The target is a DUF4404 domain-containing protein from Cyanophyceae, and the sequence used here may represent a single domain of it. The binding site is a helical surface that combines amide side chains with small hydrophobic patches, flanked by acidic residues and lysines.

Target sequence: MSDSNHLFLQQAANLMNDLNVHYIEAEFDDQVQLKDQLDQAMRDFSKAKLAILKNNITCTADDVKQMQQLRQRLAKAPDLQQILATVVSFVSFVRLRFL

The starting design is a 94-residue minibinder that meets this surface with two helices: NKYKREEAKAWKEIAKLKKMMNKLDDADFEALYEIVKLERDIENGTGGDPEAAKKRIQELQKLIKKIARDILEKKAIIADYLRLIKRLKKLMAQ

Predicted complex (target, then binder):
Amino acid sequence: MSDSNHLFLQQAANLMNDLNVHYIEAEFDDQVQLKDQLDQAMRDFSKAKLAILKNNITCTADDVKQMQQLRQRLAKAPDLQQILATVVSFVSFVRLRFL
Amino acid sequence: NKYKREEAKAWKEIAKLKKMMNKLDDADFEALYEIVKLERDIENGTGGDPEAAKKRIQELQKLIKKIARDILEKKAIIADYLRLIKRLKKLMAQ
């Protein structure tokens, strides 16, 4: 597996883990707002993971950089709206690039 | 301040659990990557004995299921710590 593929998958998995912790921490009303997008993000990541591991698509350094930027956005997100925006950005990026 | 120290300790444990989940994700990627290689070897008629490769794939699939259970366990422990943190913040607000 290429270094960029491996690094991208690590960054994306770390983002998914951080999102799940935010979801667990959130109040019920916030969980309701996050649930559908988080579920979509997890499904899209699973499809992208298989595409990358089967060498159907090769990640670039720019792909890794964009994933690192999403992680930084999530780390700095002050509220639900910025968390949700980060999830939407991840889904959009993955669908455009890998699906 | 006893409550503040307990909150800090709980956040430290959550960070530790997140690192464990990251390592489990790496193990999952390695197992899946090996499955992909073994499947390709079977398809292409390369590698060694295809029945041995199929058996190895079954072992890796079992490992992936165990990794998934371990990750769920870590998430459940994180949820326990998050509930503790919420209670500590309530006590400090009194």

All structures and changes in binding are computed predictions, with no laboratory measurement behind them. Each design is made from the best one so far, the incumbent, and compared with it. Substitutions always refer to the binder.

I78W+L82K is predicted to impair binding severely. In the starting design, these second-helix residues form a nonpolar patch, with Ile78 against target Val21 and Leu82 against target Ile24 and Glu25. A bulky indole or a new charge may disrupt that fit, but the variant has no reliable modelled pose to show how.

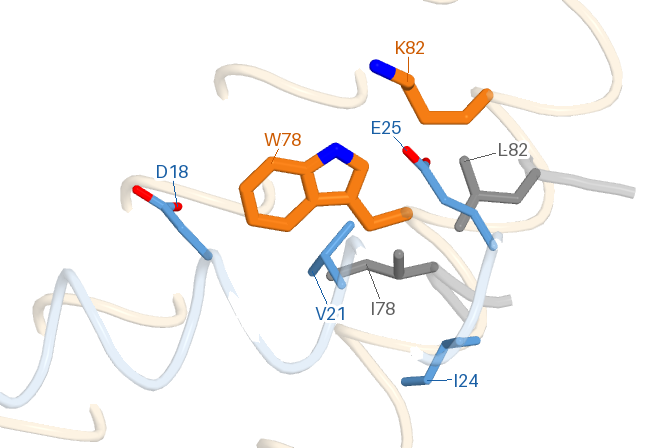
I78W+L82K near target Asp18, Val21, Ile24 and Glu25, with old side chains in gray, new ones in orange and target residues in blue. Only one of the repeated predictions is pictured each time, with dashes for its possible hydrogen bonds; only those that persist from model to model count as bonds in the text.

On the first helix, D26H+F29W is predicted to diminish binding sharply. Binder Asp26 originally hydrogen bonds to target Gln10, while Phe29 nestles among target Leu9, Ala13, Phe45 and Lys49. The new contacts are uncertain, although tryptophan could be too large for a space that accommodates a phenyl ring.

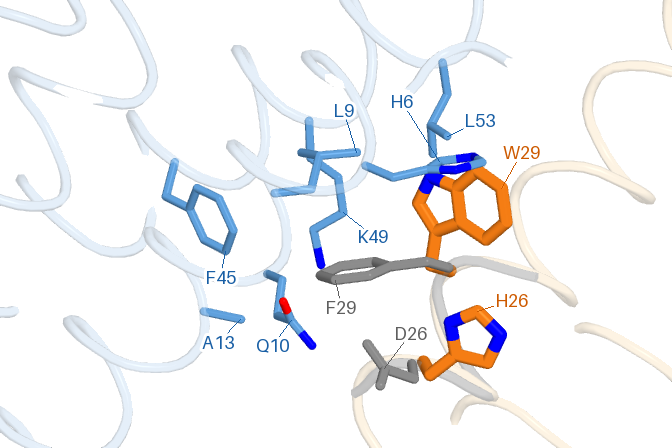
D26H+F29W with target His6, Leu9, Gln10, Ala13, Phe45, Lys49 and Leu53.

W11R+M21I also greatly impairs predicted binding. Binder Trp11 only grazes target Glu25, and Met21 rests on target Asn17. The variant cannot be placed with confidence. Branched isoleucine may lack methionine's reach, or losing the tryptophan may disturb the binder's own packing.

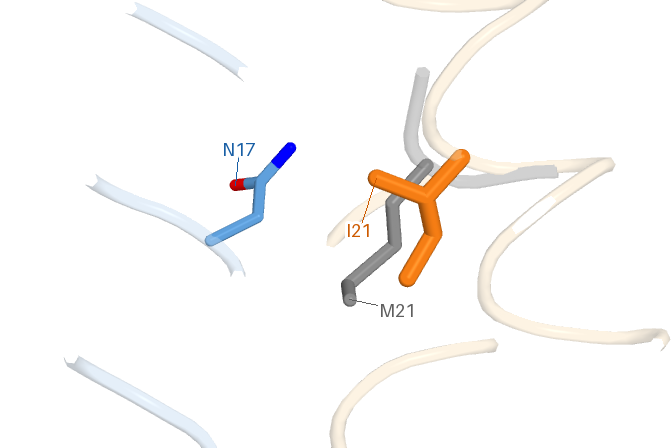
M21I beside target Asn17.

With Y33R+L82P, predicted binding diminishes steeply, and no dependable pose emerges. The pair removes a tyrosine that touches target Met1 and Leu53, along with the leucine beside target Ile24. Proline lacks the backbone amide hydrogen that a helix relies on, so distortion of the second helix is one plausible cause.

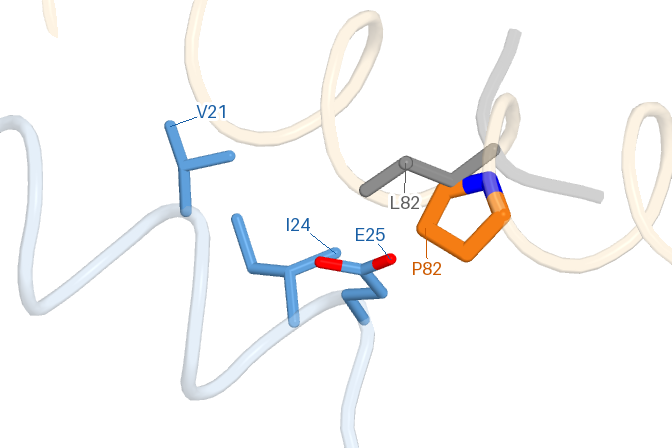
L82P overlaid on the incumbent's pose, near target Val21, Ile24 and Glu25.

K18V+M21I is predicted to impair binding heavily. Valine cannot reproduce the salt bridge from binder Lys18 to target Asp18, and both new side chains are beta-branched, a shape that helices tend to disfavor. With the bound arrangement unresolved, either effect could contribute.

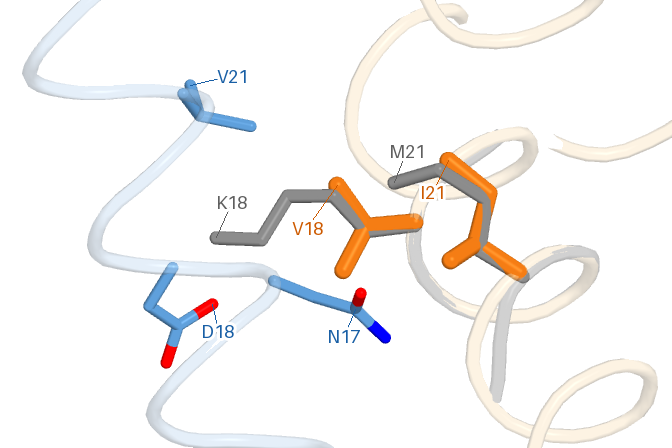
K18V+M21I overlaid on the incumbent's pose, with target Asn17, Asp18 and Val21.

With N22D+Y33L, binding is predicted to diminish greatly. Binder Asn22 hydrogen bonds to target Asn14 and Asn17 in the incumbent, and a charge on so short a side chain may sit poorly there. Leucine, meanwhile, lacks the ring and hydroxyl that tyrosine presents to target Met1 and Leu53. No trustworthy pose is available to distinguish these effects.

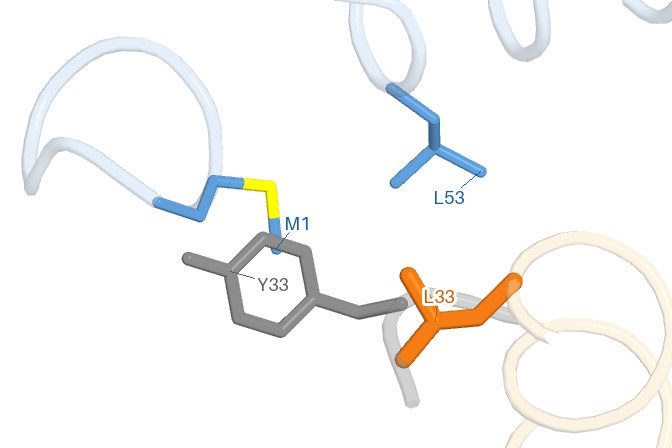
Y33L beside target Met1 and Leu53.

K18T+R40Q strongly impairs predicted binding and leaves the binder's placement uncertain. The original long, basic side chains reach separate parts of the site, Lys18 to target Asp18 and Arg40 to the backbone of target Lys54. Shorter, neutral replacements may fail to span those gaps.

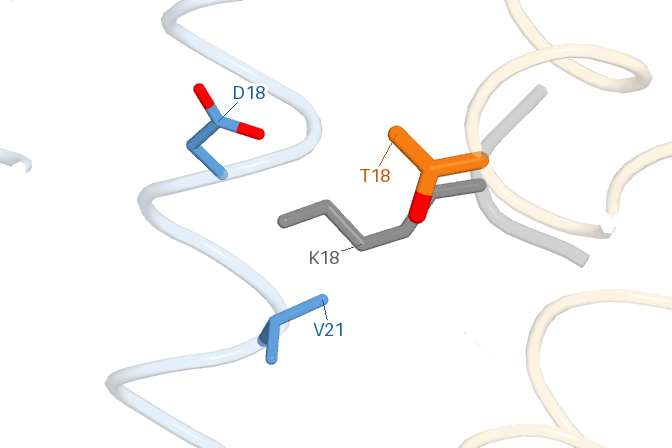
K18T beside target Asp18 and Val21.

The pair V36E+K86N is predicted to diminish binding drastically. Binder Val36 lies against target Lys54, and Lys86 forms a salt bridge with target Glu27. Glutamate might in principle pair with the target lysine, but no credible complex supports this, and asparagine gives up the existing charge pair.

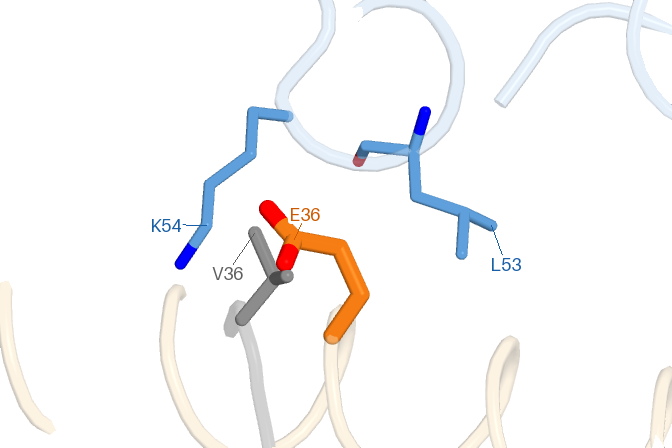
V36E beside target Leu53 and Lys54.

For N22Y+L82Y, the prediction is severely impaired binding. One tyrosine replaces the small amide facing target Asn14 and Asn17, and the other replaces the leucine over target Ile24 and Glu25. The rings may crowd the interface, though their contacts cannot be reliably assigned.

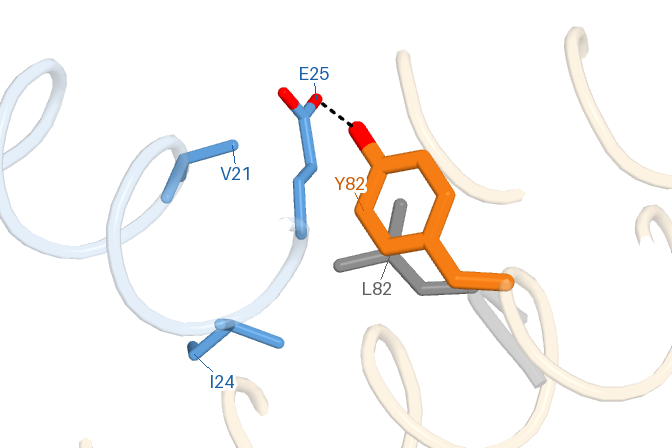
L82Y near target Val21, Ile24 and Glu25.

D25F+D26H sharply diminishes predicted binding. The incumbent's two aspartates hydrogen bond to target Asn17 and Gln10, respectively. The variant has no well-defined pose, perhaps because rings are poor substitutes for compact carboxylates opposite these amides.

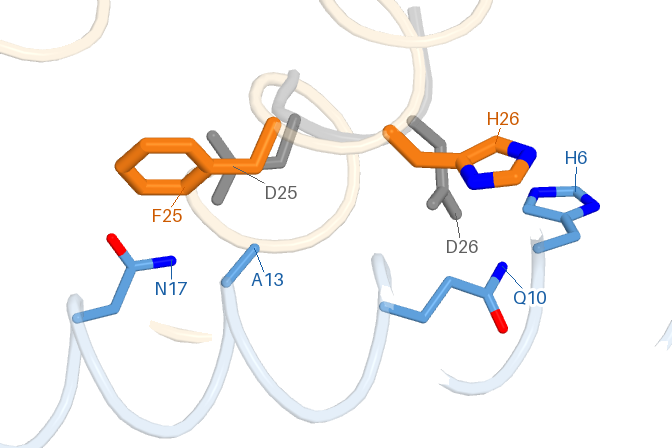
D25F+D26H overlaid on the incumbent's pose, with target His6, Gln10, Ala13 and Asn17.

K18M+Y33F is predicted to impair binding greatly, so the starting design remains the incumbent. Both substitutions roughly preserve size while deleting a polar group: the charge that pairs with target Asp18, and the hydroxyl that presumably bonds to the backbone of target Met1. Either loss could matter, but the modelled complex is too uncertain to say.

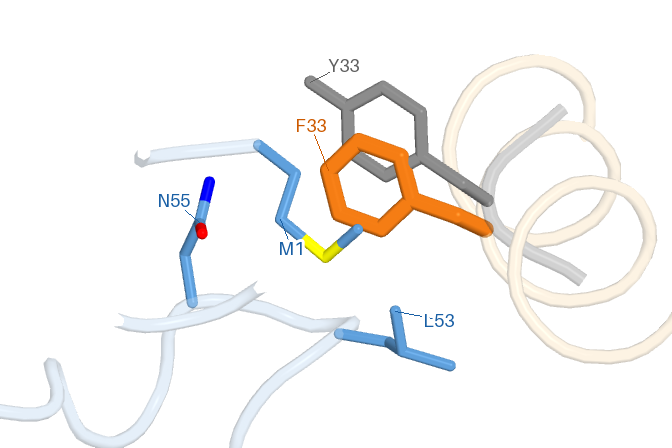
Y33F overlaid on the incumbent's pose, near target Met1, Leu53 and Asn55.

N22E+A76I is predicted to boost binding greatly, and this design becomes the incumbent. Where binder Asn22 bonded to target Asn14 and Asn17, Glu22 lies against Asn14 and bonds to it alone. Its extra methylene may position the carboxylate better than aspartate can. Binder Ile76 brushes target Ile24, whereas alanine made no steady contact.

Other contacts shift as well. Binder Lys75 gains a hydrogen bond to target Asn17 and packing against target Asn17 and Val21. Binder Lys18 leaves target Val21, Phe29 leaves target Ala13, and Tyr33 loses its bond to the backbone of target Met1. This pattern suggests that the binder settles with its second helix better engaged, although neither substitution can be credited individually.

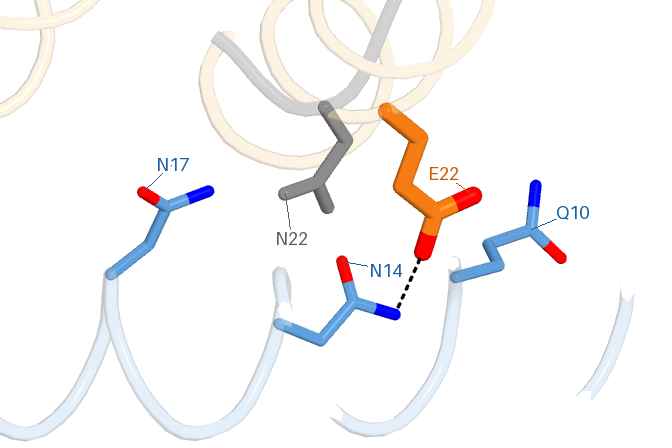
N22E with target Gln10, Asn14 and Asn17.

Added to that design, K75Q+L82N is predicted to improve binding further, and both substitutions are carried forward. Binder Gln75 keeps lysine's hydrogen bond to target Asn17 and adds one to target Asn20, while still lying against target Val21. At binder position 82, leucine's packing against target Glu25 gives way to a hydrogen bond. Amides can both donate and accept such bonds, which may suit this polar stretch and outweigh the loss of packing between binder Glu22 and target Asn14.

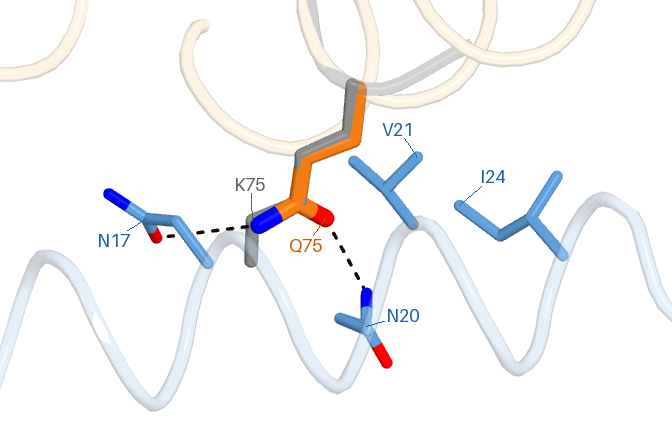
K75Q with target Asn17, Asn20, Val21 and Ile24.

M21G+Q75E diminishes predicted binding relative to the new incumbent. Glycine gives up methionine's contact with target Asn17 and may loosen the helix. Binder Glu75 still touches target Asn17, Asn20 and Val21 but makes neither of glutamine's hydrogen bonds, which suggests that a donor is useful here.

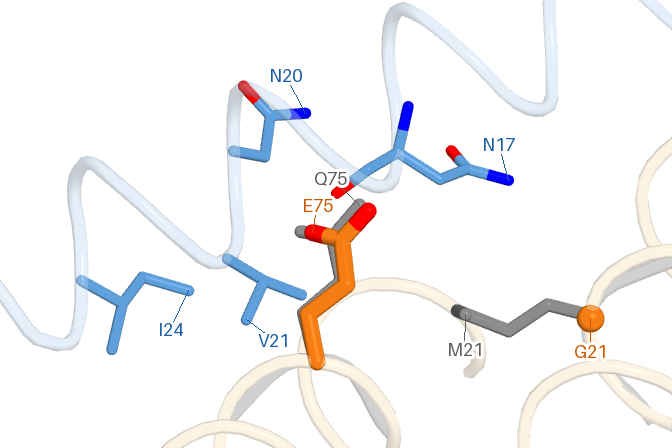
M21G+Q75E near target Asn17, Asn20, Val21 and Ile24.

L32I+N82L leaves predicted binding essentially unchanged, and the incumbent stands. Binder Ile32 meets target Lys49 and Leu53 as leucine does, while Leu82 returns from bonding with target Glu25 to resting against it. Binder Phe29 also reaches target Leu53, and binder Lys86 pairs with target Glu25. The tolerated reversal hints that the preceding gain owes more to Gln75 than to Asn82, though compensation is possible.

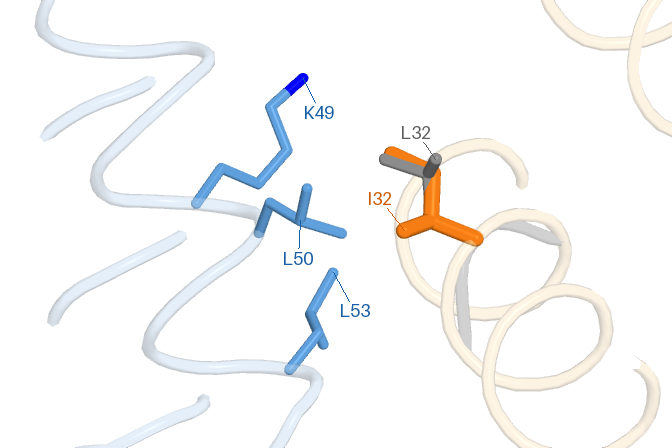
L32I beside target Lys49, Leu50 and Leu53.

With D25Y+A79R, binding is predicted to be impaired. Binder Tyr25 spreads over target Gln10, Ala13 and Asn14 but forfeits aspartate's hydrogen bond to target Asn17. Binder Arg79 touches target Ile24 and Glu25, as alanine does, yet its neighbors Ile76 and Arg83 both lose contact with target Ile24. The larger side chains may hold the binder away from the surface.

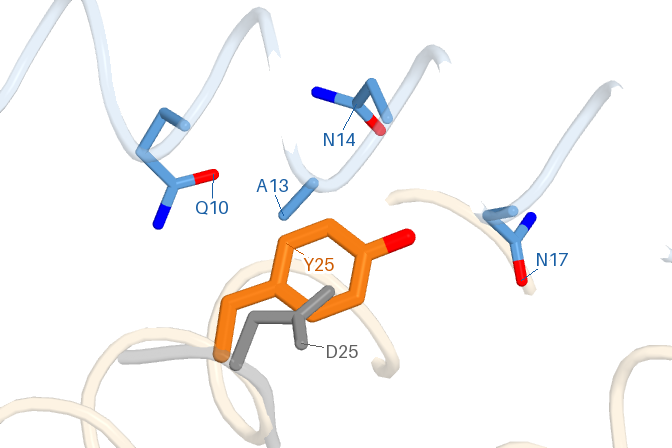
D25Y with target Gln10, Ala13, Asn14 and Asn17.

M21H+Y33V is predicted to diminish binding. Histidine keeps methionine's contact with target Asn17 and adds target Asn14, but valine scarcely reaches target Leu53, which tyrosine covers. Binder Phe29 trades target Gln10 and Lys49 for Leu53, and binder Asp25 loses its bond to target Asn17. The cost may therefore be spread along the first helix.

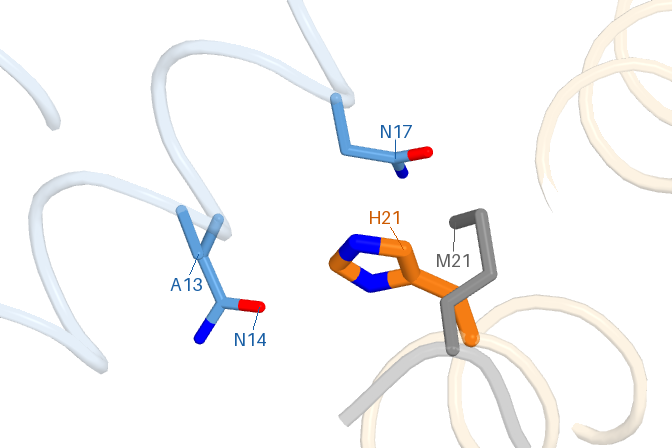
M21H near target Ala13, Asn14 and Asn17.

L32E+R83M makes no appreciable difference to predicted binding and is not retained. Binder Glu32 loses leucine's contact with target Leu53 but forms a salt bridge with target Lys49. Binder Met83 drops arginine's bond to the backbone of target Ile24 and finds no lasting partner. The new charge pair may offset these losses, or both positions may simply be tolerant.

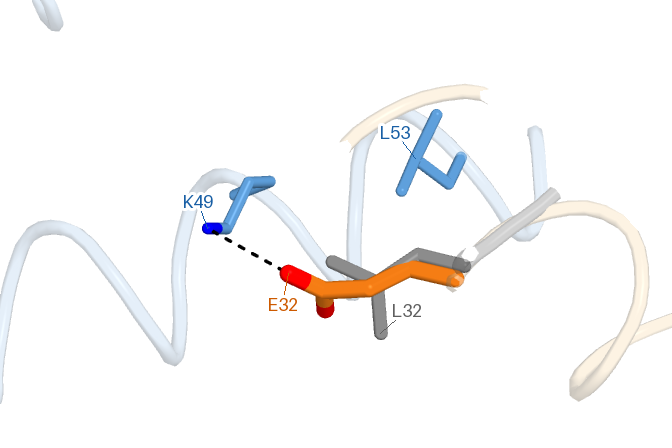
L32E beside target Lys49 and Leu53.

The best design overall carries N22E+K75Q+A76I+L82N. Its interface is modelled with confidence, and its predicted binding is far better than that of the starting design.

Final sequence: NKYKREEAKAWKEIAKLKKMMEKLDDADFEALYEIVKLERDIENGTGGDPEAAKKRIQELQKLIKKIARDILEKQIIIADYNRLIKRLKKLMAQ

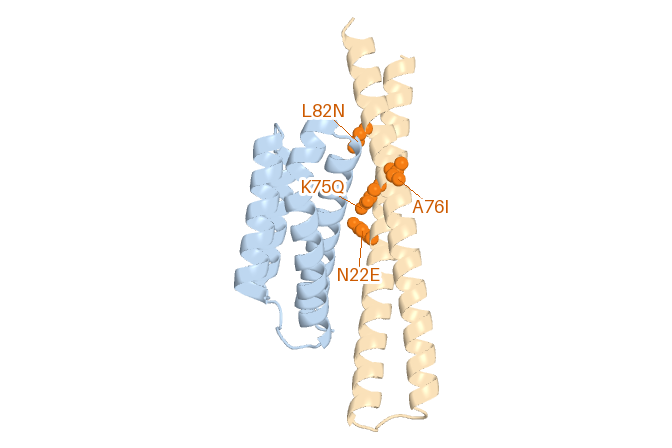
The final complex, with the target in pale blue, the binder in pale orange and side chains that differ from the start as orange spheres.

Taken together, the predictions favor a binder that meets the target's amides with hydrogen-bonding groups and surrounds them with closely fitted packing. Because the substitutions come in pairs, preferences at single positions remain inferences. The polar center consists of binder Gln75 against target Asn17 and Asn20, Asp25 against target Asn17, and Asp26 against target His6 and Gln10. Glutamate at binder position 22 is favored together with isoleucine at 76, beside target Ile24.

Packing comes from the binder's flexible Met21 on target Asn17, aromatic Phe29 and Tyr33 around target Leu9, Lys49 and Leu53, and aliphatic Ile78 and Ala79 along target Val21 and Ile24. Binder Asp28 pairs with target Lys49, while Val36 and Arg40 engage target Lys54. Binder position 32 appears to accept leucine, isoleucine or glutamate, and position 82 either asparagine or leucine. The predictions disfavor designs that put bulkier rings at binder positions 22, 25, 26, 29, 78 or 82, replace Lys18, Met21 or Tyr33, remove the donor at 75, or introduce proline or glycine into the contacting helices.